Client: Which residue stands out at this site?

Consultant: A valine on a target loop, whose greasy side chain lies near several arginines. The target is a phage tail protein from Gammaproteobacteria. All the structures and binding outcomes here are computed, and none has been measured.

Client: The target sequence is: MAETLPDVPMDREPQITPQASVDTVKFGDGYEQRRPSGINHIKDQASVSWSRLRRHEFDSLFPFLKNRLGVTPFLWTPPGGSAPRKWVCETLSHAQANAVLWRVSATFREVVA

The starting design, a 93-residue minibinder, is: NNEEEEEAEIEKAAPADRELLYFLADLIENLKLNADGDKNVLRLIKDLEKVYRIARRSGKARDYADDFAKIFKKYLTPKIEPYYRAFKEELAR

In silico complex, binder last:
Amino acid sequence: MAETLPDVPMDREPQITPQASVDTVKFGDGYEQRRPSGINHIKDQASVSWSRLRRHEFDSLFPFLKNRLGVTPFLWTPPGGSAPRKWVCETLSHAQANAVLWRVSATFREVVA
Amino acid sequence: NNEEEEEAEIEKAAPADRELLYFLADLIENLKLNADGDKNVLRLIKDLEKVYRIARRSGKARDYADDFAKIFKKYLTPKIEPYYRAFKEELAR
């Protein structure tokens, strides 16, 4: 069972972009045919950031994402959503925002199972 | 334990004061981790902790902003300046 993304202060308005997965077949005359790679071939990608994390919030969030990076799905409900969806963290970075606070940036890709 | 008791006191404060108290606790901890035996930094920490405990018990940490600022200015060096700048940024939120 997938665990839920730690509930720490995420920056407002994560950017969510639909992504299509299509198969492309090329023919010898230069023509191409495109079709969906399967059922549910459109999945969302989210660009998310946390720009003002306290240390304990950073310690909760960053190891959670790093331990799952690229492989292990987790649950997250984007703002305005009604139910948790499954995501995989594709990119992850951190920096110290100032002498006290931390910053994390990530991209999530939606997955079915 | 003392961390659970500290957190309980902080949670009694209004949201803006609570945020400042948590920020100050982190700031003081970072100073301790980076002190490297520097006596100027150690004196700064001692003075900040005194005012922090009073501010925490009162629940009105923002009322102590000038007291904290005076302490930062008393010990101000290039090593300490980033912490004072972070404190000023937090007050401006």

How do they meet?

Consultant: That valine is V100. It lies in loop regions along with the target's R52, R54 and A99, while N98 and L101 are in strands and R55 is in a helix. The binder faces them with helix 2, which carries Y22, F23, D26, L27 and N30, and helix 5, which carries Y83, A86, E89 and E90. Each step is compared with the reference, the best design so far.

Client: Take the binder mutation F23V. Stronger binder, weaker binder, or no change?

Consultant: A much weaker binder, by prediction. F23 rests against the target's V100 and L101, and with valine no reliable complex emerges. The shorter side chain may fail to reach across that hydrophobic patch.

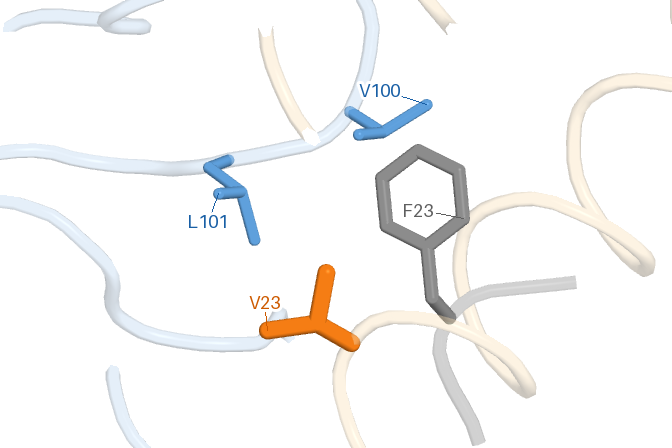
F23V beside target V100 and L101, with the old side chain gray, the new one orange and target residues blue. These views use one predicted model apiece and draw its polar contacts as dashes; the discussion ignores those that don't recur across predictions.

Client: Does N30D/E90W gain or lose affinity?

Consultant: It is predicted to lose a great deal, and its placement becomes uncertain. N30 hydrogen-bonds to the backbone of target A99, and E90 forms a salt bridge with target R52. Aspartate lacks asparagine's side-chain donor and tryptophan has no charge, so either could be responsible.

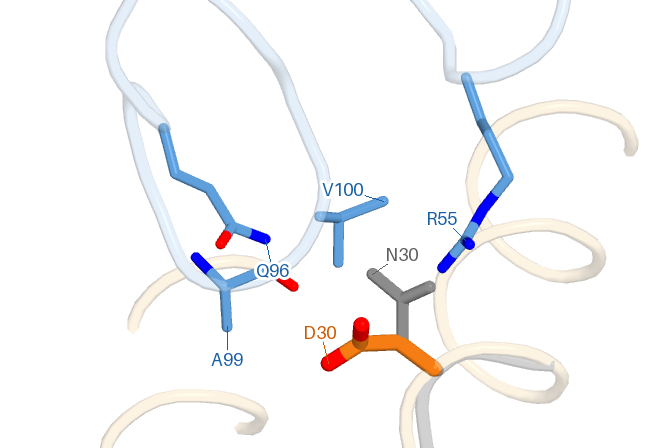
N30D laid onto the earlier pose, near target R55, Q96, A99 and V100.

Client: Is binding lower or higher after Y22D/F23M?

Consultant: Far lower in the model, with no dependable binding arrangement. Y22 lies against target R54. Aspartate offers an opposite charge but little surface, while methionine puts a flexible chain where a rigid ring meets V100 and L101. Their effects cannot be separated.

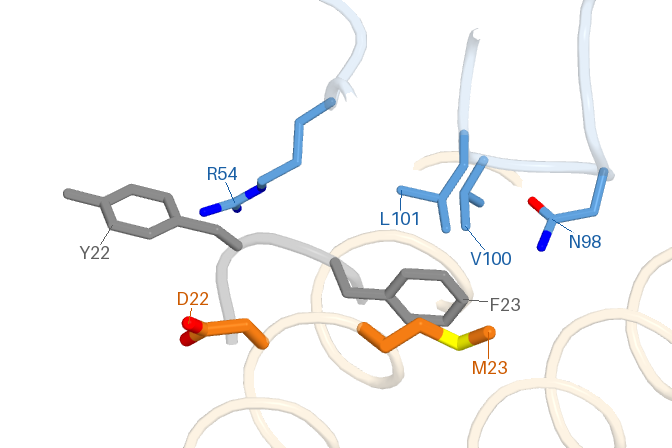
Y22D/F23M with target R54, N98, V100 and L101.

Client: With L27Q/Y83F, should we expect an improvement?

Consultant: No, expect a steep decline. L27 touches target V100 and Y83 touches A99, and the variant has no convincing fit. A polar amide may suit the valine poorly, though the missing tyrosine hydroxyl could matter too.

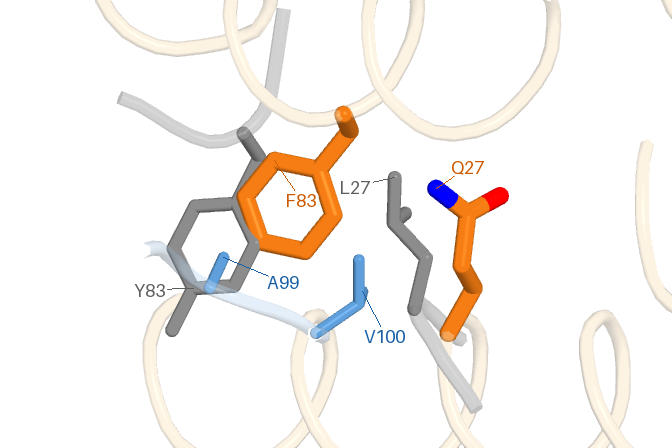
L27Q/Y83F beside target A99 and V100.

Client: What does Y22R/R93P do to affinity?

Consultant: It leaves predicted affinity about the same. R22 still lies against target R54 despite their like charges, perhaps because flat arginine tips can stack. At the binder's tail, R93 touches the likewise positive R52, whereas proline makes no lasting contact. A gain and a loss might cancel. The starting design remains the reference.

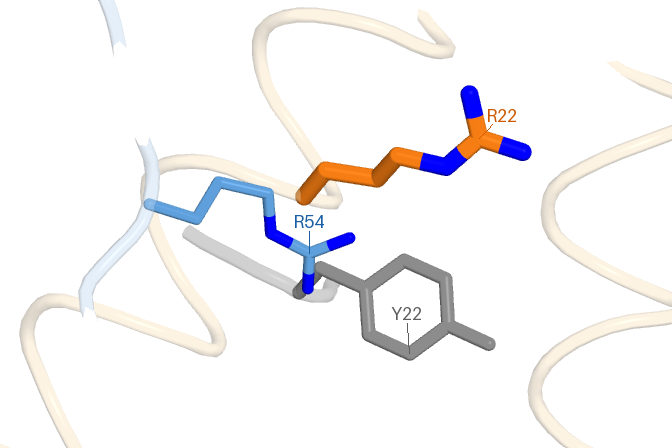
Y22R next to target R54.

Client: Does Y83A/A86V help or harm binding?

Consultant: It harms predicted binding badly, leaving no trustworthy complex. Alanine removes the ring that meets target A99, and valine adds bulk where A86 sits against N98. A gap, crowding or both could explain it.

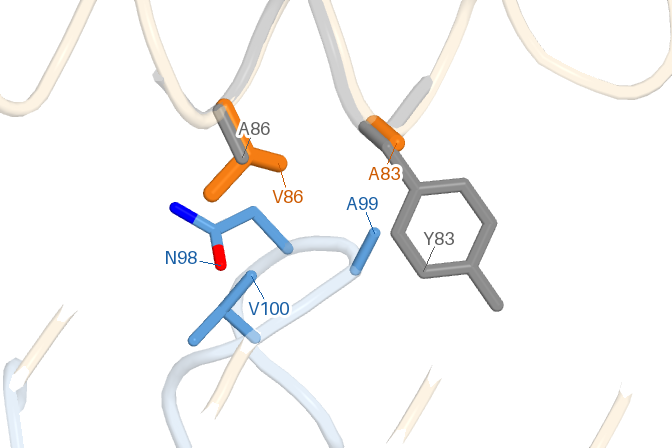
Y83A/A86V laid onto the earlier pose, near target N98, A99 and V100.

Client: Where does F23I/N30V fall: stronger, weaker or unchanged?

Consultant: Much weaker in the prediction, with no settled position on the target. Isoleucine keeps a hydrophobic group for V100 and L101, while valine cannot make N30's side-chain hydrogen bond to A99. This pair alone cannot tell us which mutation costs more.

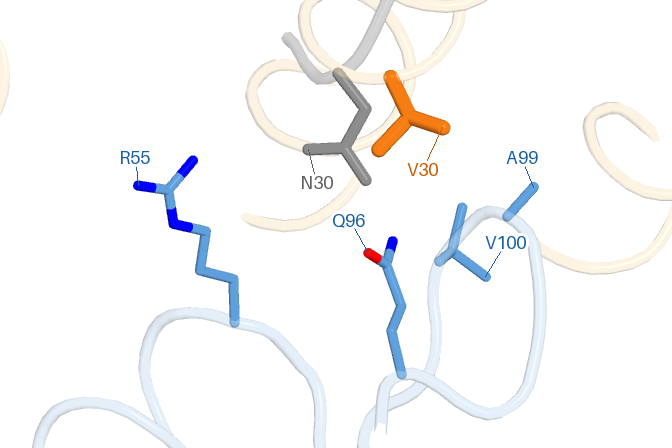
N30V among target R55, Q96, A99 and V100.

Client: Is affinity gained or lost with Y22Q/E90Y?

Consultant: The model shows a heavy loss and cannot place the binder reliably. Both positions face target arginines: the ring against R54 becomes an amide, and the acid paired with R52 becomes neutral. Either loss could plausibly loosen the interface.

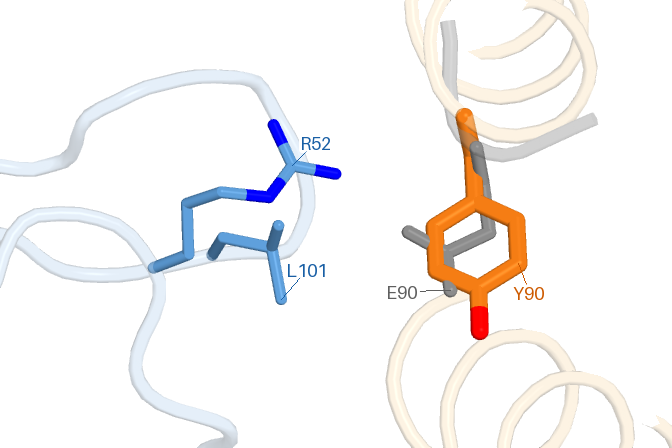
E90Y laid onto the earlier pose, near target R52 and L101.

Client: After F23R/R93E, is binding higher or lower?

Consultant: Predicted binding is far lower, and the arrangement is doubtful. Glutamate ought to suit target R52 better than R93 does, but arginine at 23 brings a charge to the greasy V100 and L101. I suspect the latter, though neither is isolated.

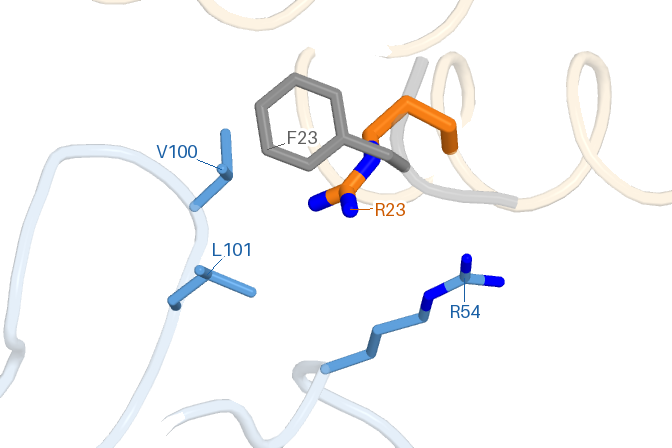
F23R with target R54, V100 and L101.

Client: Should we expect Y83H to improve the binder?

Consultant: No, expect a large drop, with no credible complex. Histidine puts a smaller, more polar ring where tyrosine meets target A99. This single mutation shows that the position is sensitive in this design, but the contacts do not reveal why.

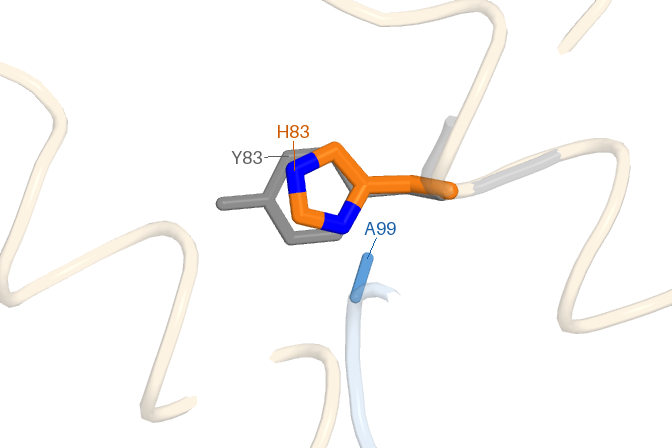
Y83H laid onto the earlier pose, beside target A99.

Client: How does L33E affect affinity?

Consultant: It raises predicted affinity. L33, on helix 2, only grazes target R55, whereas glutamate forms a salt bridge with it. The likely benefit is that a marginal hydrophobic contact becomes a matched pair of charges. L33E is carried forward as the reference.

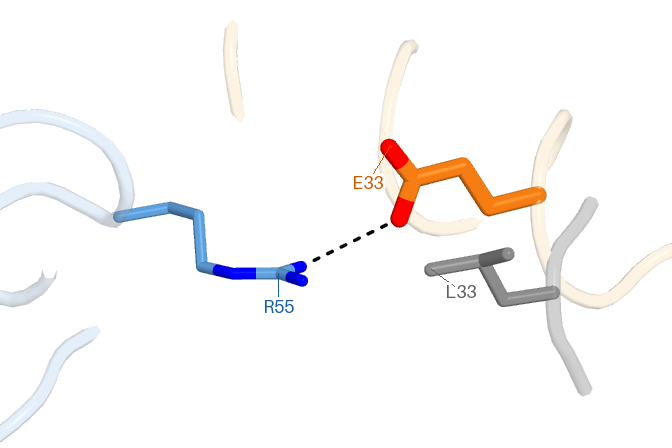
L33E next to target R55.

Client: Tell me plainly whether D26K helps or harms.

Consultant: It does great harm in the prediction, and no reliable fit remains. D26, which hydrogen-bonds to the backbone of target R55 in the starting design, forms a salt bridge with R54 in the reference. Lysine removes that pairing and presumably repels the nearby arginines.

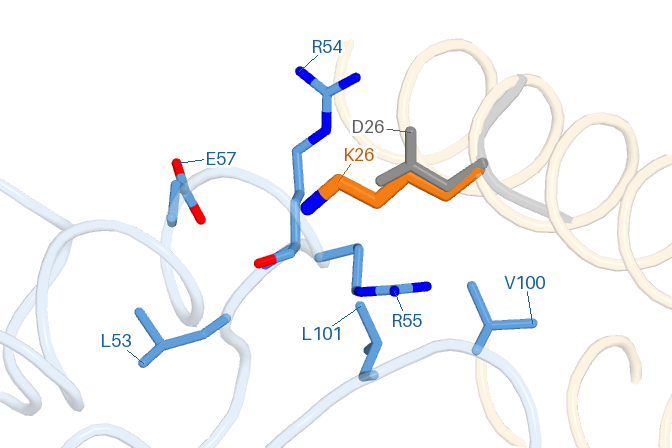
D26K laid onto the earlier pose, near target L53, R54, R55, E57, V100 and L101.

Client: Sort F23I/Y83Q for me: stronger, weaker or no change?

Consultant: A stronger binder, as modelled. I23 keeps the contacts with target V100 and L101, while Q83 only brushes A99. Elsewhere, D26 gains a contact with V100 and N30 loses its hydrogen bond to A99. The helices may settle a little differently, but neither mutation can take the credit alone. F23I also appears in the much weaker F23I/N30V, so its companions, now including E33, seem to matter. Both mutations join L33E in the reference.

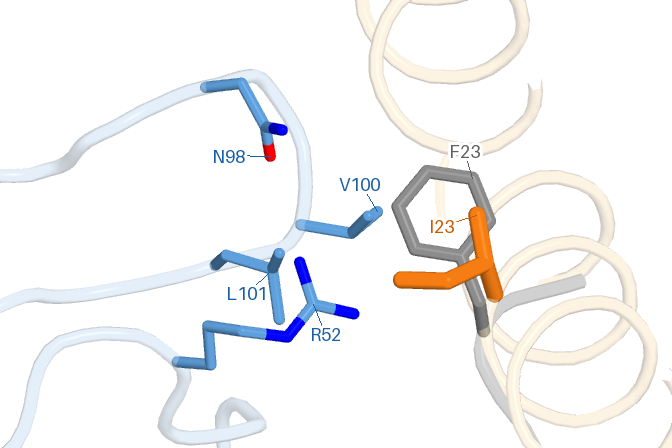
F23I with target R52, N98, V100 and L101.

Client: Does Y22W/L27Y gain affinity or lose it?

Consultant: It is expected to lose a lot, and the model finds no secure placement. Larger side chains replace the tyrosine on target R54 and the leucine on V100. Crowding is plausible at either position.

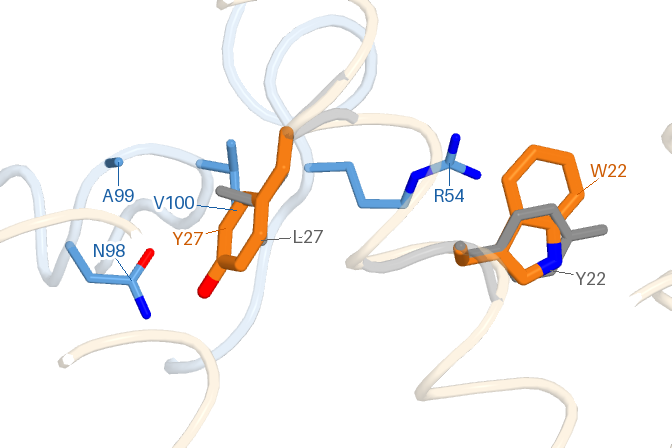
Y22W/L27Y laid onto the earlier pose, near target R54, N98, A99 and V100.

Client: Is binding lower or higher with Y22I?

Consultant: Far lower by prediction, although I22 still touches target R54. Contact alone is evidently not enough. Tyrosine offers a flat aromatic face that can attract an arginine's charge, which a branched aliphatic chain cannot. A need for a flat partner would also fit the tolerance of arginine here in Y22R/R93P.

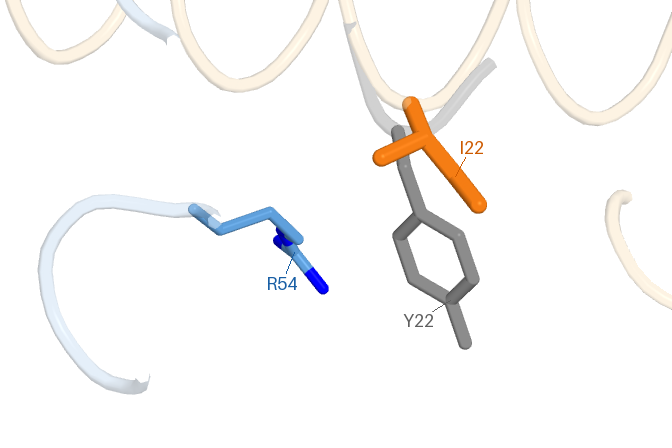
Y22I next to target R54.

Client: Would we expect an improvement from Y22L/D26E?

Consultant: No, expect a sharp decline. L22 still meets target R54, and E26 touches R54 and V100, but the salt bridge is gone. A new contact between N30 and V100 does not make up the difference. The longer acid may misplace its charge, and leucine may share isoleucine's shortcoming.

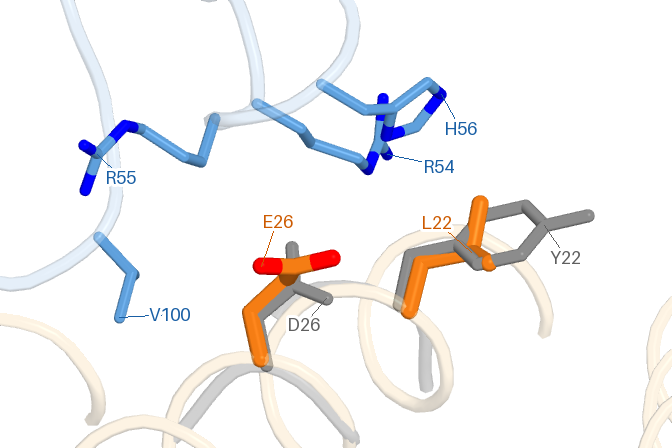
Y22L/D26E with target R54, R55, H56 and V100.

Client: What happens to affinity with E89I?

Consultant: Predicted affinity falls greatly, and the complex becomes uncertain. E89, on helix 5, hydrogen-bonds to target N98. Isoleucine's side chain cannot do that, and it also removes a negative charge near a positive site. Both may contribute.

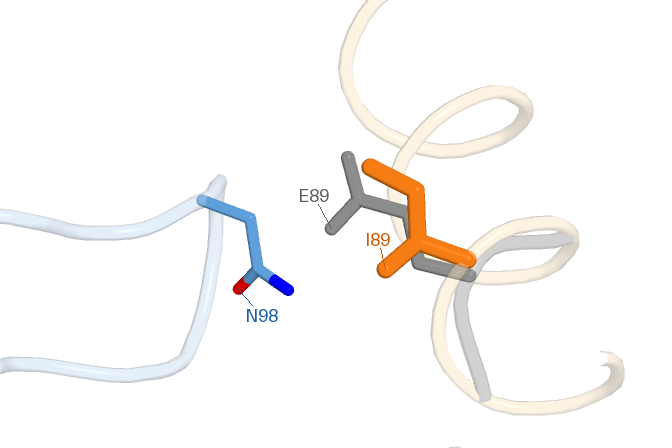
E89I laid onto the earlier pose, beside target N98.

Client: And A86S, does it help or harm?

Consultant: It harms modelled binding severely. A86 sits against target N98, but the variant binds in a different orientation, with S86 just skimming target R12. The small methyl group may suit a snug spot better than a hydroxyl does, though the contacts do not explain so large a shift.

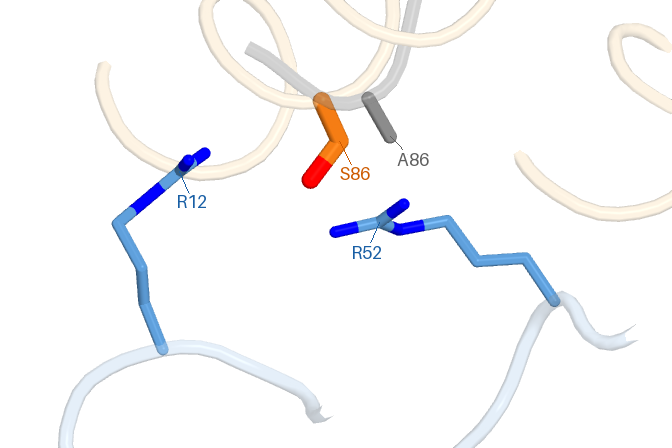
A86S with the old binder laid onto the new pose, near target R12 and R52.

Client: Which design is best overall?

Consultant: The one carrying F23I/L33E/Y83Q. It is predicted to bind far better than the starting design, and its interface is modelled with confidence. Its sequence is: NNEEEEEAEIEKAAPADRELLYILADLIENLKENADGDKNVLRLIKDLEKVYRIARRSGKARDYADDFAKIFKKYLTPKIEPQYRAFKEELAR

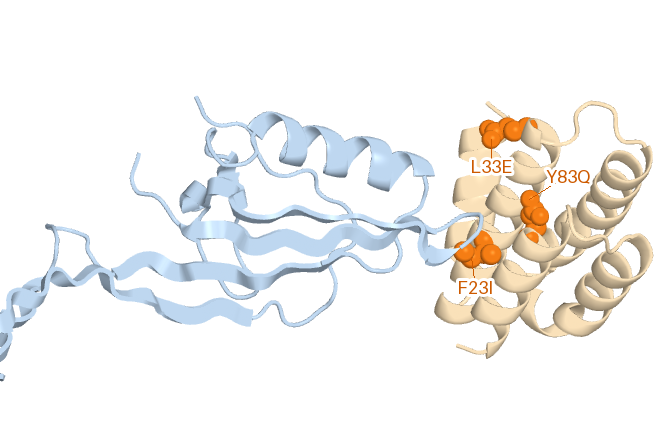
The whole final complex, with the target pale blue, the binder pale orange and the side chains that differ from the start as orange spheres.

Client: So what does this target want from a binder?

Consultant: The predictions favor a hydrophobic center with acids around it. Binder I23 covers target V100 and L101, with L27 also against V100. D26, E33 and E90 pair with target R54, R55 and R52, respectively. The evidence is clearest for 26 and 33, since 27 and 90 change only alongside other mutations.

They also favor a flat side chain at 22, such as tyrosine, against R54, and, facing N98, a small alanine at 86 and a hydrogen-bonding glutamate at 89. Position 83 seems to depend on context: glutamine does well alongside I23 and E33, whereas histidine does poorly in the starting design. N30's hydrogen bond is absent from the best design, and R93 appears dispensable, at least alongside Y22R.

The models argue against a positive charge at 26, an aliphatic side chain at 22, a side chain as short as valine at 23, serine at 86 and a hydrophobic replacement for the acid at 89.